Scientist: The feature I notice first on this target is a loop tyrosine, exposed beside a lysine and an asparagine. The target is an outer membrane protein from Aliarcobacter butzleri, and the sequence may be only one domain of it. The binder is a nanobody.

Target sequence: MKKTLLKLTTATFLVATMAQAEMVLSVQGTNVEYMNENANGVGISWGFEKTLENKIYSSITFDFDYADIKNQALTGYSGNLKLGYSPLKDLNIYAIGSALTQSYNTTAYGFGYGGGISYNITNSIGLQAEYKTHTMTANSYEYDTSIATAGLKYSF

Starting nanobody: QVQLVESGGGLVQAGGSLRLSCAASGSTFEIEAMGWYRQAPGKQRDFLAVILDTGLTNYADSVKGRFTISRDNAKNTAYLQMNSLKVEDTAVYYCAAYLSDESFDRYWGQGTQVTVSS

Structure prediction before any mutation:
């Protein structure tokens, strides 16, 4: 009974969130830590977000990040689930669960977590800042990678 | 196919230093990464350090600041400088290589014993 009720509650929440979600697009400056090096880069993010009347914030996004380290591209693609709270109008604070594929001289994959904050300046334009860390596997060796992002969010 | 030969192991007093070497031969592919691992008796093989062909490095937290990995790409050789050695660093140390041949498996050396006495 409890497991069945949890499944129904989860499915109902997802349907309600996605049916009324706004589409979002973000452009971001980034700083990525990779193999004990830090690099500045750029990123884009697109997805959906919703703030419910009870002030629960949720979002699903897909991100692409690009940076250069030692004249070689470092790229990342991530899927992100965000859940948080809107303590003030136009302000969102959230945790992030994330899956990442990251490429440099080989391709790695991993899972991670983070947090973020966003503030809507207008109905369509906001500011967003996030930090995520992932544990990655590449050719049977492991490493951690972190990314900080800040940028503009556009809502449709 | 690649062969890895470790050297430089031995007995050392706590607080001392050792330098391990791992020479790779027989590879027709670029060696994308070389790394060091260790295995104490009754334990799993633990990651210590890795160095990429671009020179980027990563270390396990347990050895950061004490161990330094380096490589000489012309000789296909990796080095592990181990300083401030502790008794708990006693283990068999293994070299690993990762080739550009798209194999997901690591190539291993036979290992070299490091024993740290108090």
């Amino acid at each position: 009974m409890k497991k069945t009720l949890l499944k129904l509650t989860t499915a109902t929440f997802l349907v309600a969130t996605m049916a009324q979600a706004e589409m979002v697009l973000s452009v971001q400056g980034t700083n990525v830590e990779y193999m004990n090096e830090n690099a500045n880069g750029v990123g884009i993010s697109w997805g959906f977000e919703k703030t419910l009347e009870n002030k629960i914030y949720s979002s699903i996004t897909f991100d692409f990040d690009y940076a250069d380290i030692k004249n070689q591209a470092l790229t990342g693609y991530s899927g992100n689930l965000k859940l948080g709270y809107s303590p003030l109008k136009d302000l969102n604070i959230y945790a992030i669960g994330s899956a990442l594929t990251q490429s440099y001289n080989t391709t790695a994959y991993g899972f991670g977590y983070g947090g973020g904050i966003s503030y809507n300046i207008t109905n369509s334009i906001g500011l967003q800042a996030e930090y995520k860390t992932h544990t990655m596997t590449a050719n049977s060796y492991e490493y951690d990678t972190s990314i900080a992002t800040a940028g503009l969010k556009y809502s449709f | 196919q690649v062969q890895l030969v470790e050297s430089g192991g031995g007995l050392v007093q706590a607080g001392g230093s050792l330098r391990l070497s791992c020479a790779a031969s027989g590879s027709t592919f670029e060696i994308e990464a070389m790394g060091w691992y260790r295995q104490a008796p009754g334990k799993q093989r633990d990651f210590l350090a890795v160095i990429l062909d671009t020179g980027l490095t990563n270390y396990a937290d347990s050895v950061k600041g004490r161990f330094t990995i380096s490589r000489d790409n012309a000789k296909n050789t990796a080095y592990l400088q181990m300083n401030s050695l502790k008794v708990e660093d006693t283990a068999v140390y293994y070299c690993a290589a990762y080739l550009s041949d798209e194999s997901f498996d690591r190539y291993w050396g036979q290992g070299t014993q490091v024993t740290v006495s108090s």

Colleague: That tyrosine is Tyr104 of the target, counting straight along each chain as shown. The structures and binding effects we discuss are all computed, not measured. In the starting model, three residues of the binder's second binding loop, CDR2, pack on it: Leu52, Thr54 and Leu56. Leu56 also reaches the target's Tyr34, Met35, Glu37, Ile69 and Lys70. The third loop, CDR3, lies over the target's Ser140 and Tyr141.

Scientist: Start in CDR2, near the target's Asn36. What does threonine 57 to tryptophan do?

Colleague: This mutant is predicted to bind far more tightly, so it becomes the template. Thr57 offers Asn36 one hydrogen bond from its backbone. Trp57 keeps that, adds a backbone-to-backbone hydrogen bond, and lays its side chain on Asn36. The likely reason is the large aromatic surface, which threonine lacks.

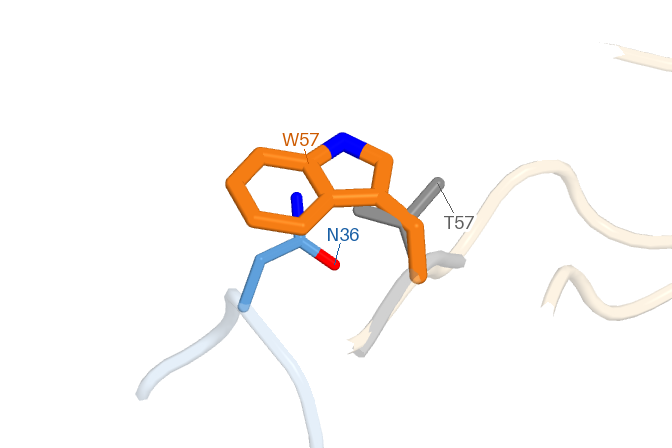
Threonine 57 to tryptophan beside the target's Asn36, with the old side chain in gray, the new one in orange and the target in blue. In every panel, a dashed line is a polar contact in that particular model; the description keeps to bonds found in a majority of the models.

Scientist: Next, a pair: glutamate 32 to aspartate in CDR1, the first loop, and leucine 52 to proline in CDR2.

Colleague: The double mutant ranks far worse, and the template stays. Before, Glu32 packs on the target's Asn105 and bonds to it through its backbone, while Leu52 sits among Tyr34, Met35, Tyr104 and Tyr141. Afterwards the model places neither new residue reliably, so the contacts explain little. Proline's smaller, rigid ring may fill Leu52's place poorly, but this pair cannot separate the two mutations.

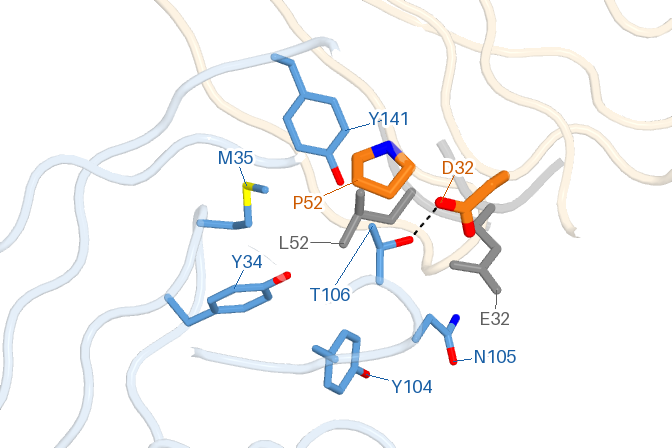
Glutamate 32 to aspartate and leucine 52 to proline, with the target's Tyr34, Met35, Tyr104, Asn105, Thr106 and Tyr141.

Scientist: Then take position 52 alone: leucine 52 to isoleucine.

Colleague: It is computed to be strongly unfavorable, and the template is unchanged. Ile52 still packs on the target's Tyr104 and picks up Asn105, but it loses Tyr34, Met35 and Tyr141. Both side chains are greasy and equal in atom count, so the inference is that shape matters here, not just hydrophobicity.

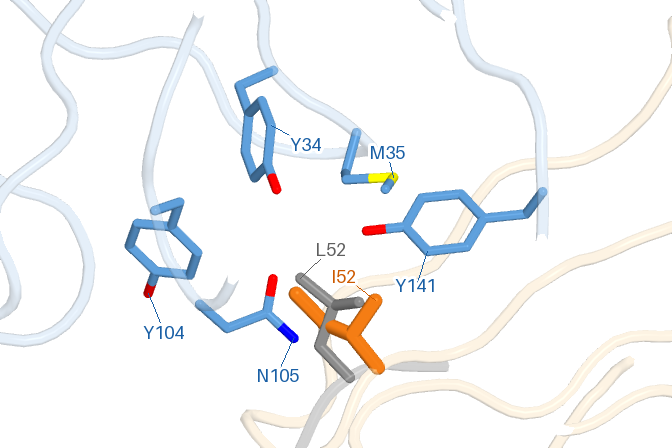
Leucine 52 to isoleucine among the target's Tyr34, Met35, Tyr104, Asn105 and Tyr141.

Scientist: What about threonine 54 to isoleucine in CDR2 together with tyrosine 98 to leucine in CDR3?

Colleague: That mutant scores far below the template, which we keep. Thr54 both packs on the target's Tyr104 and hydrogen-bonds to it. Ile54 keeps the packing, adds Lys70, and loses the bond to Tyr104, since its side chain has no polar group. Leu98 still packs on Tyr141, as Tyr98 does. The lost bond is a plausible cause, though the two mutations are not separated.

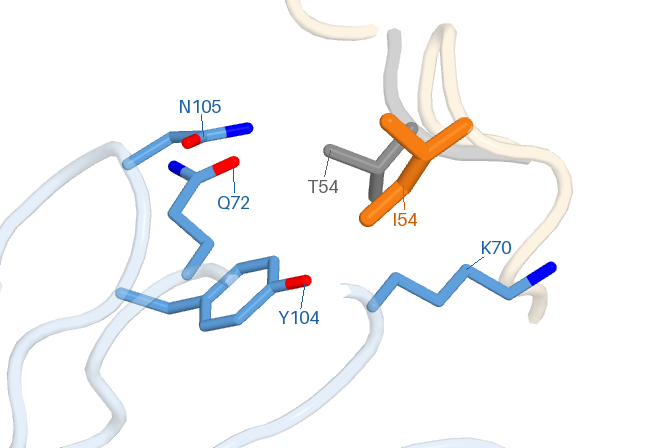
Threonine 54 to isoleucine near the target's Lys70, Gln72, Tyr104 and Asn105.

Scientist: Now aspartate 53 to arginine in CDR2, with phenylalanine 104 to proline in CDR3.

Colleague: This pair is predicted to strengthen binding, and it becomes the template. Asp53 hydrogen-bonds to the target's Asn105; Arg53 bonds to Gln72 instead. Phe104 packs on the target's Asn139, whereas Pro104 meets it with a backbone hydrogen bond. Arginine's longer polar side chain may suit Gln72, but either mutation could be responsible for the gain.

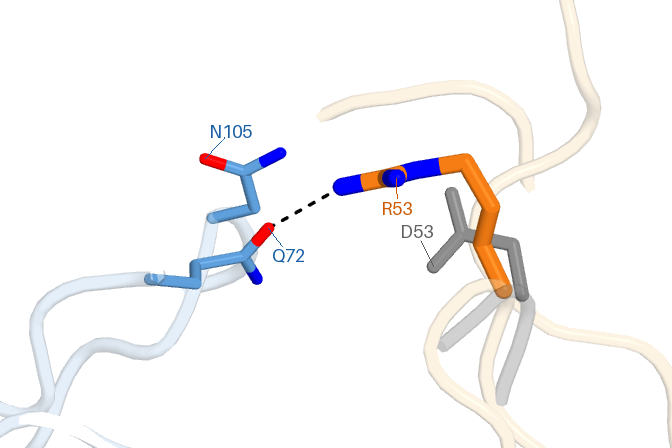
Aspartate 53 to arginine, with the target's Gln72 and Asn105.

Scientist: Back to CDR1, with glutamate 32 to glutamine.

Colleague: It ranks about level with the template, so nothing is carried forward. In the current template Glu32 hydrogen-bonds to the target's Asn105 and packs on Asn105 and Thr106. Gln32 does exactly the same. Those partners are uncharged, which may be why losing the negative charge matters little.

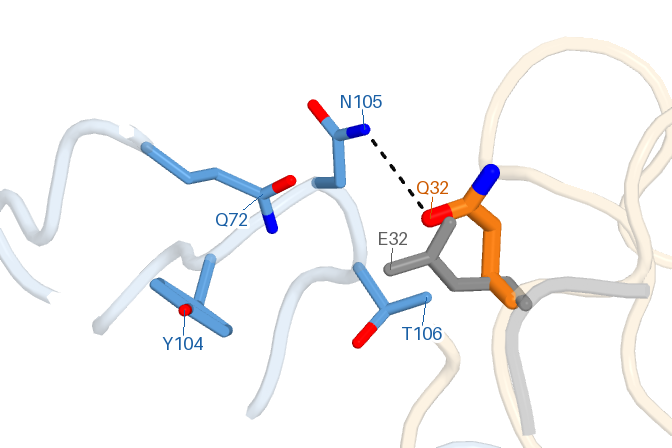
Glutamate 32 to glutamine near the target's Gln72, Tyr104, Asn105 and Thr106.

Scientist: Consider arginine 53 to proline plus tryptophan 57 to phenylalanine.

Colleague: The mutant is predicted to bind more weakly, and the template stands. Phe57 retains every contact that Trp57 has with the target's Asn36. Pro53, however, gives up the hydrogen bond to Gln72 and only grazes Asn105. Its side chain cannot hydrogen-bond, which may contribute, but phenylalanine's smaller ring could matter too.

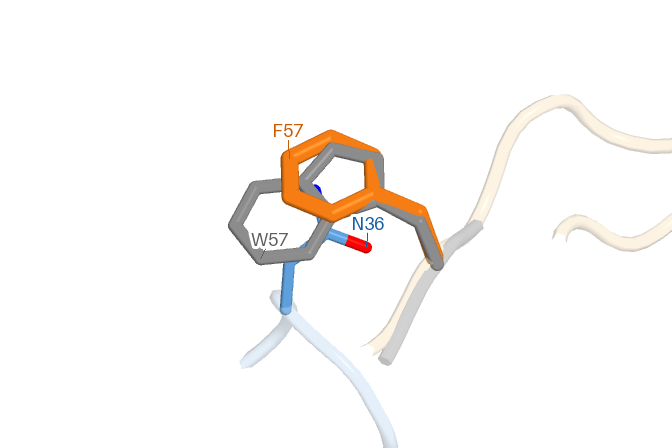
Tryptophan 57 to phenylalanine beside the target's Asn36.

Scientist: And the same two positions returned to their starting residues, arginine 53 to aspartate and tryptophan 57 to threonine?

Colleague: This one ranks far worse; we keep the template. Asp53 swaps the bond to the target's Gln72 for one to Asn105. Thr57 holds a single backbone hydrogen bond to Asn36, without the packing or the second bond. Losing the aromatic surface is the likelier cause, given how the tryptophan fares when it is introduced alone.

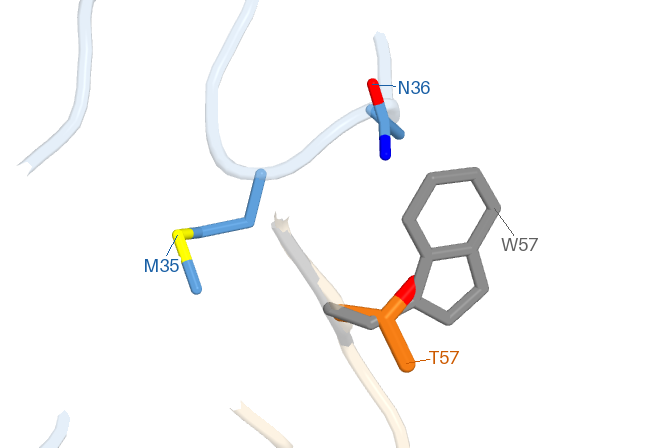
Tryptophan 57 to threonine, with the target's Met35 and Asn36.

Scientist: Next, glutamate 32 to aspartate again, now with tyrosine 98 to asparagine.

Colleague: Together they are computed to be favorable, and this mutant is the new template. Asp32 hydrogen-bonds to the target's Asn105 and Thr106. Tyr98 packs on Ser140 and Tyr141; Asn98 gives up Tyr141 but hydrogen-bonds to Thr106 and Ser140. A small polar side chain plausibly suits these hydroxyl-bearing neighbors. The credit is shared, and Arg53 loses its bond to Gln72 in this model.

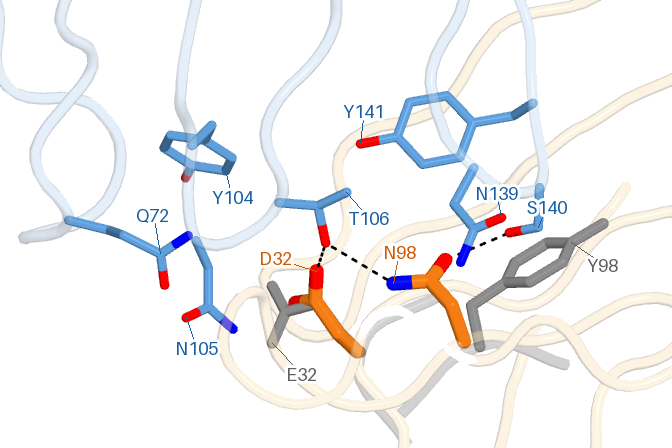
Glutamate 32 to aspartate and tyrosine 98 to asparagine, with the target's Gln72, Tyr104, Asn105, Thr106, Asn139, Ser140 and Tyr141.

Scientist: Try leucine 52 to valine and threonine 54 to aspartate.

Colleague: Binding is predicted to weaken greatly, so the template remains. Val52 scarcely reaches the target's Met35 and Tyr141 and loses Tyr34 and Tyr104, as might be expected of a shorter side chain. Asp54 still packs on Tyr104 and hydrogen-bonds to it, but replaces its packing on Lys70 with a backbone hydrogen bond. The larger loss is at 52, although the mutations come together.

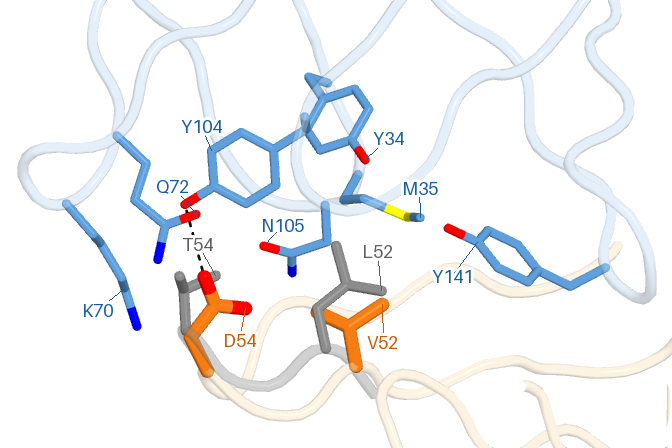
Leucine 52 to valine and threonine 54 to aspartate near the target's Tyr34, Met35, Lys70, Gln72, Tyr104, Asn105 and Tyr141.

Scientist: A triple now: alanine 33 to valine in CDR1, arginine 53 to lysine and leucine 56 to tyrosine.

Colleague: It scores far below the template, which does not change. Ala33 packs on the target's Tyr141, and Leu56 still touches the six residues it meets at the start. None of the three replacements is placed dependably, so the contacts cannot say which one does the harm. Tyrosine's extra bulk at 56 is one possible reason.

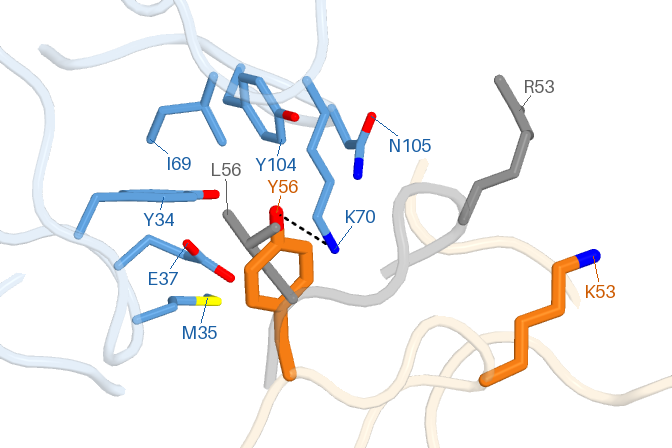
Arginine 53 to lysine and leucine 56 to tyrosine, with the target's Tyr34, Met35, Glu37, Ile69, Lys70, Tyr104 and Asn105.

Scientist: Another triple: aspartate 32 to glutamate, serine 100 to glycine and glutamate 102 to arginine, the last two in CDR3.

Colleague: This mutant ranks better and becomes the template. Glu32 exchanges its bonds to the target's Asn105 and Thr106 for one to Gln72, and still packs on Asn105. Arg53 regains its own bond to Gln72. Gly100 only brushes Asn105 and Thr106, and position 102 has no steady target contact before or after. Glutamate's extra length may help it reach Gln72, but the gain cannot be assigned to one mutation.

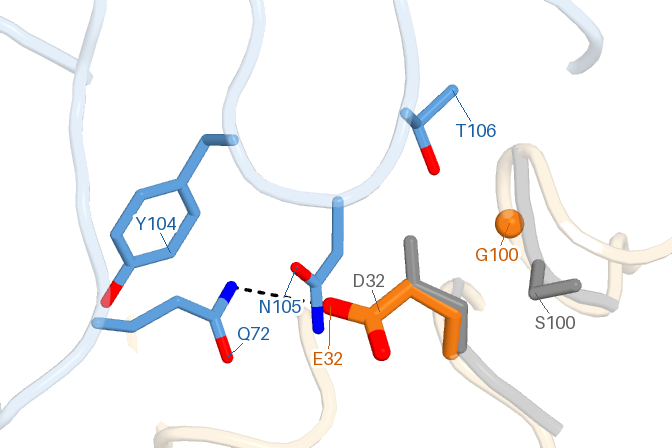
Aspartate 32 to glutamate and serine 100 to glycine near the target's Gln72, Tyr104, Asn105 and Thr106.

Scientist: What of tryptophan 57 to histidine, glycine 100 to tryptophan and aspartate 101 to methionine?

Colleague: They are computed to be highly unfavorable together; the template holds. In it, Asp101 pairs backbone to backbone with the target's Asn105, hydrogen-bonds to Thr107 and packs on Thr106 and Thr107. Met101 merely skims Asn105, and its side chain cannot replace a charged, hydrogen-bonding one. His57 keeps just one backbone bond to Asn36, while Trp100 does pack on Asn105. The blame remains shared.

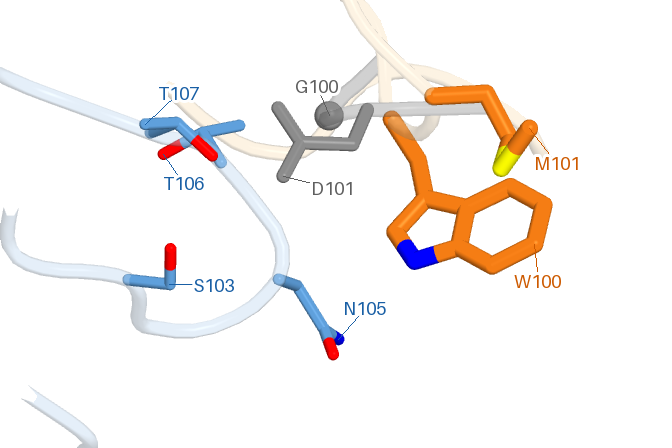
Glycine 100 to tryptophan and aspartate 101 to methionine, with the target's Ser103, Asn105, Thr106 and Thr107.

Scientist: And threonine 54 to tyrosine, alanine 96 to valine and arginine 106 to tyrosine?

Colleague: The triple mutant is predicted to bind far more weakly, leaving the template in place. Tyr54 packs on the target's Tyr104 and Asn105 but loses Lys70 and the hydrogen bond to Tyr104. Tyr106 keeps Ser140 and drops Asn139; Val96 has no steady contact. Glu32 and Arg53 both lose Gln72. Tyrosine's bulk at 54 may disturb this patch, though that is not isolated.

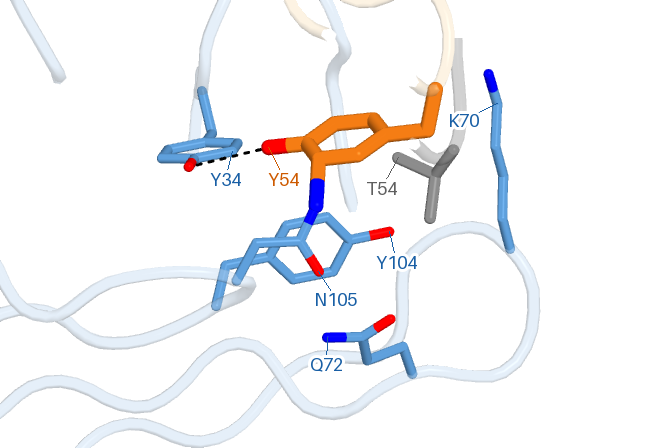
Threonine 54 to tyrosine near the target's Tyr34, Lys70, Gln72, Tyr104 and Asn105.

Scientist: One more pair: tryptophan 57 to alanine and aspartate 101 to threonine.

Colleague: It ranks far below the template, which stays. Ala57 keeps one backbone hydrogen bond to the target's Asn36 and loses the packing, having almost no side chain. Thr101 has no steady contact with the target, so the bonds to Asn105 and Thr107 vanish. Both losses look costly, and the pair does not rank them.

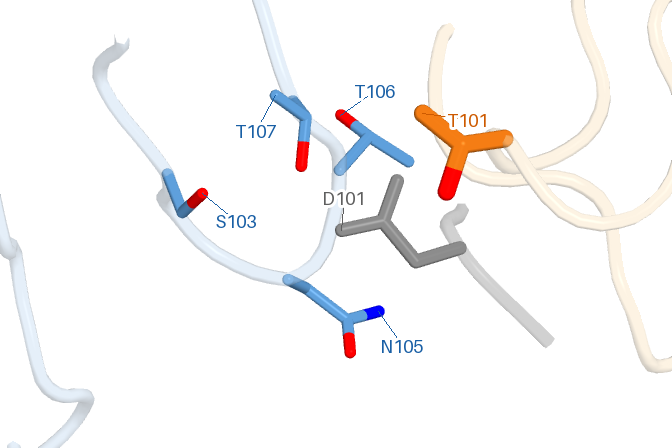
Aspartate 101 to threonine, with the target's Ser103, Asn105, Thr106 and Thr107.

Scientist: So which design is best overall?

Colleague: The current template, predicted to bind far more tightly than the start. It carries Arg53, Trp57, Asn98, Gly100, Arg102 and Pro104; position 32 is back to glutamate.

Final design: QVQLVESGGGLVQAGGSLRLSCAASGSTFEIEAMGWYRQAPGKQRDFLAVILRTGLWNYADSVKGRFTISRDNAKNTAYLQMNSLKVEDTAVYYCAANLGDRSPDRYWGQGTQVTVSS

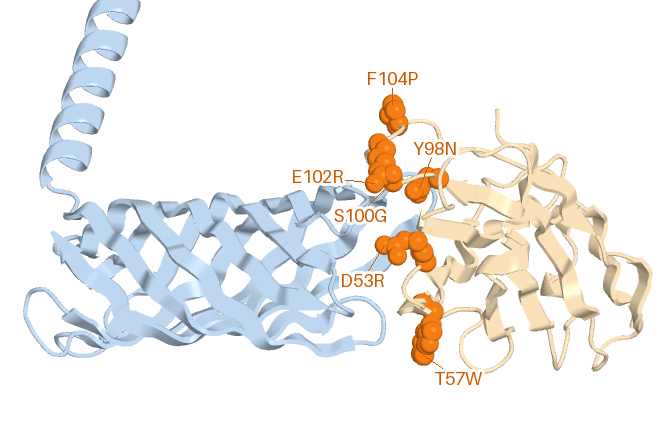
The whole final complex, target in pale blue and binder in pale orange, with the side chains that differ from the start as orange spheres.

Scientist: What does this target want from a binder?

Colleague: The predictions favor a greasy CDR2 core with polar contacts around it. Position 52 wants leucine: isoleucine alone fares far worse, and the mutants with valine or proline there fail too. Position 57 wants a large aromatic, best as tryptophan, against the target's Asn36. Phenylalanine keeps the contacts but comes in a weaker pair, and threonine, histidine and alanine all appear in much weaker designs.

Scientist: And the positions with less certain evidence?

Colleague: Leu56 covers the most target residues, so keeping it is prudent, though its only replacement, tyrosine, is tested in a triple. Threonine at 54 combines packing with a hydrogen bond to Tyr104; isoleucine, aspartate and tyrosine all sit in losing combinations. Asp101 seems valuable for Asn105 and Thr107, again without a solo test. Asparagine at 98 and arginine at 53 arrive in favorable pairs, so their own shares are unknown. Position 32 is forgiving: glutamate and glutamine come out level, and aspartate also appears in a favorable pair.

Scientist: What should a designer avoid?

Colleague: Reshaping leucine 52, shrinking the aromatic at 57, and trading Asp101 for a residue that loses its hydrogen bonds. Bulk at 54 or 100 also looks risky, but those warnings rest on combined mutations.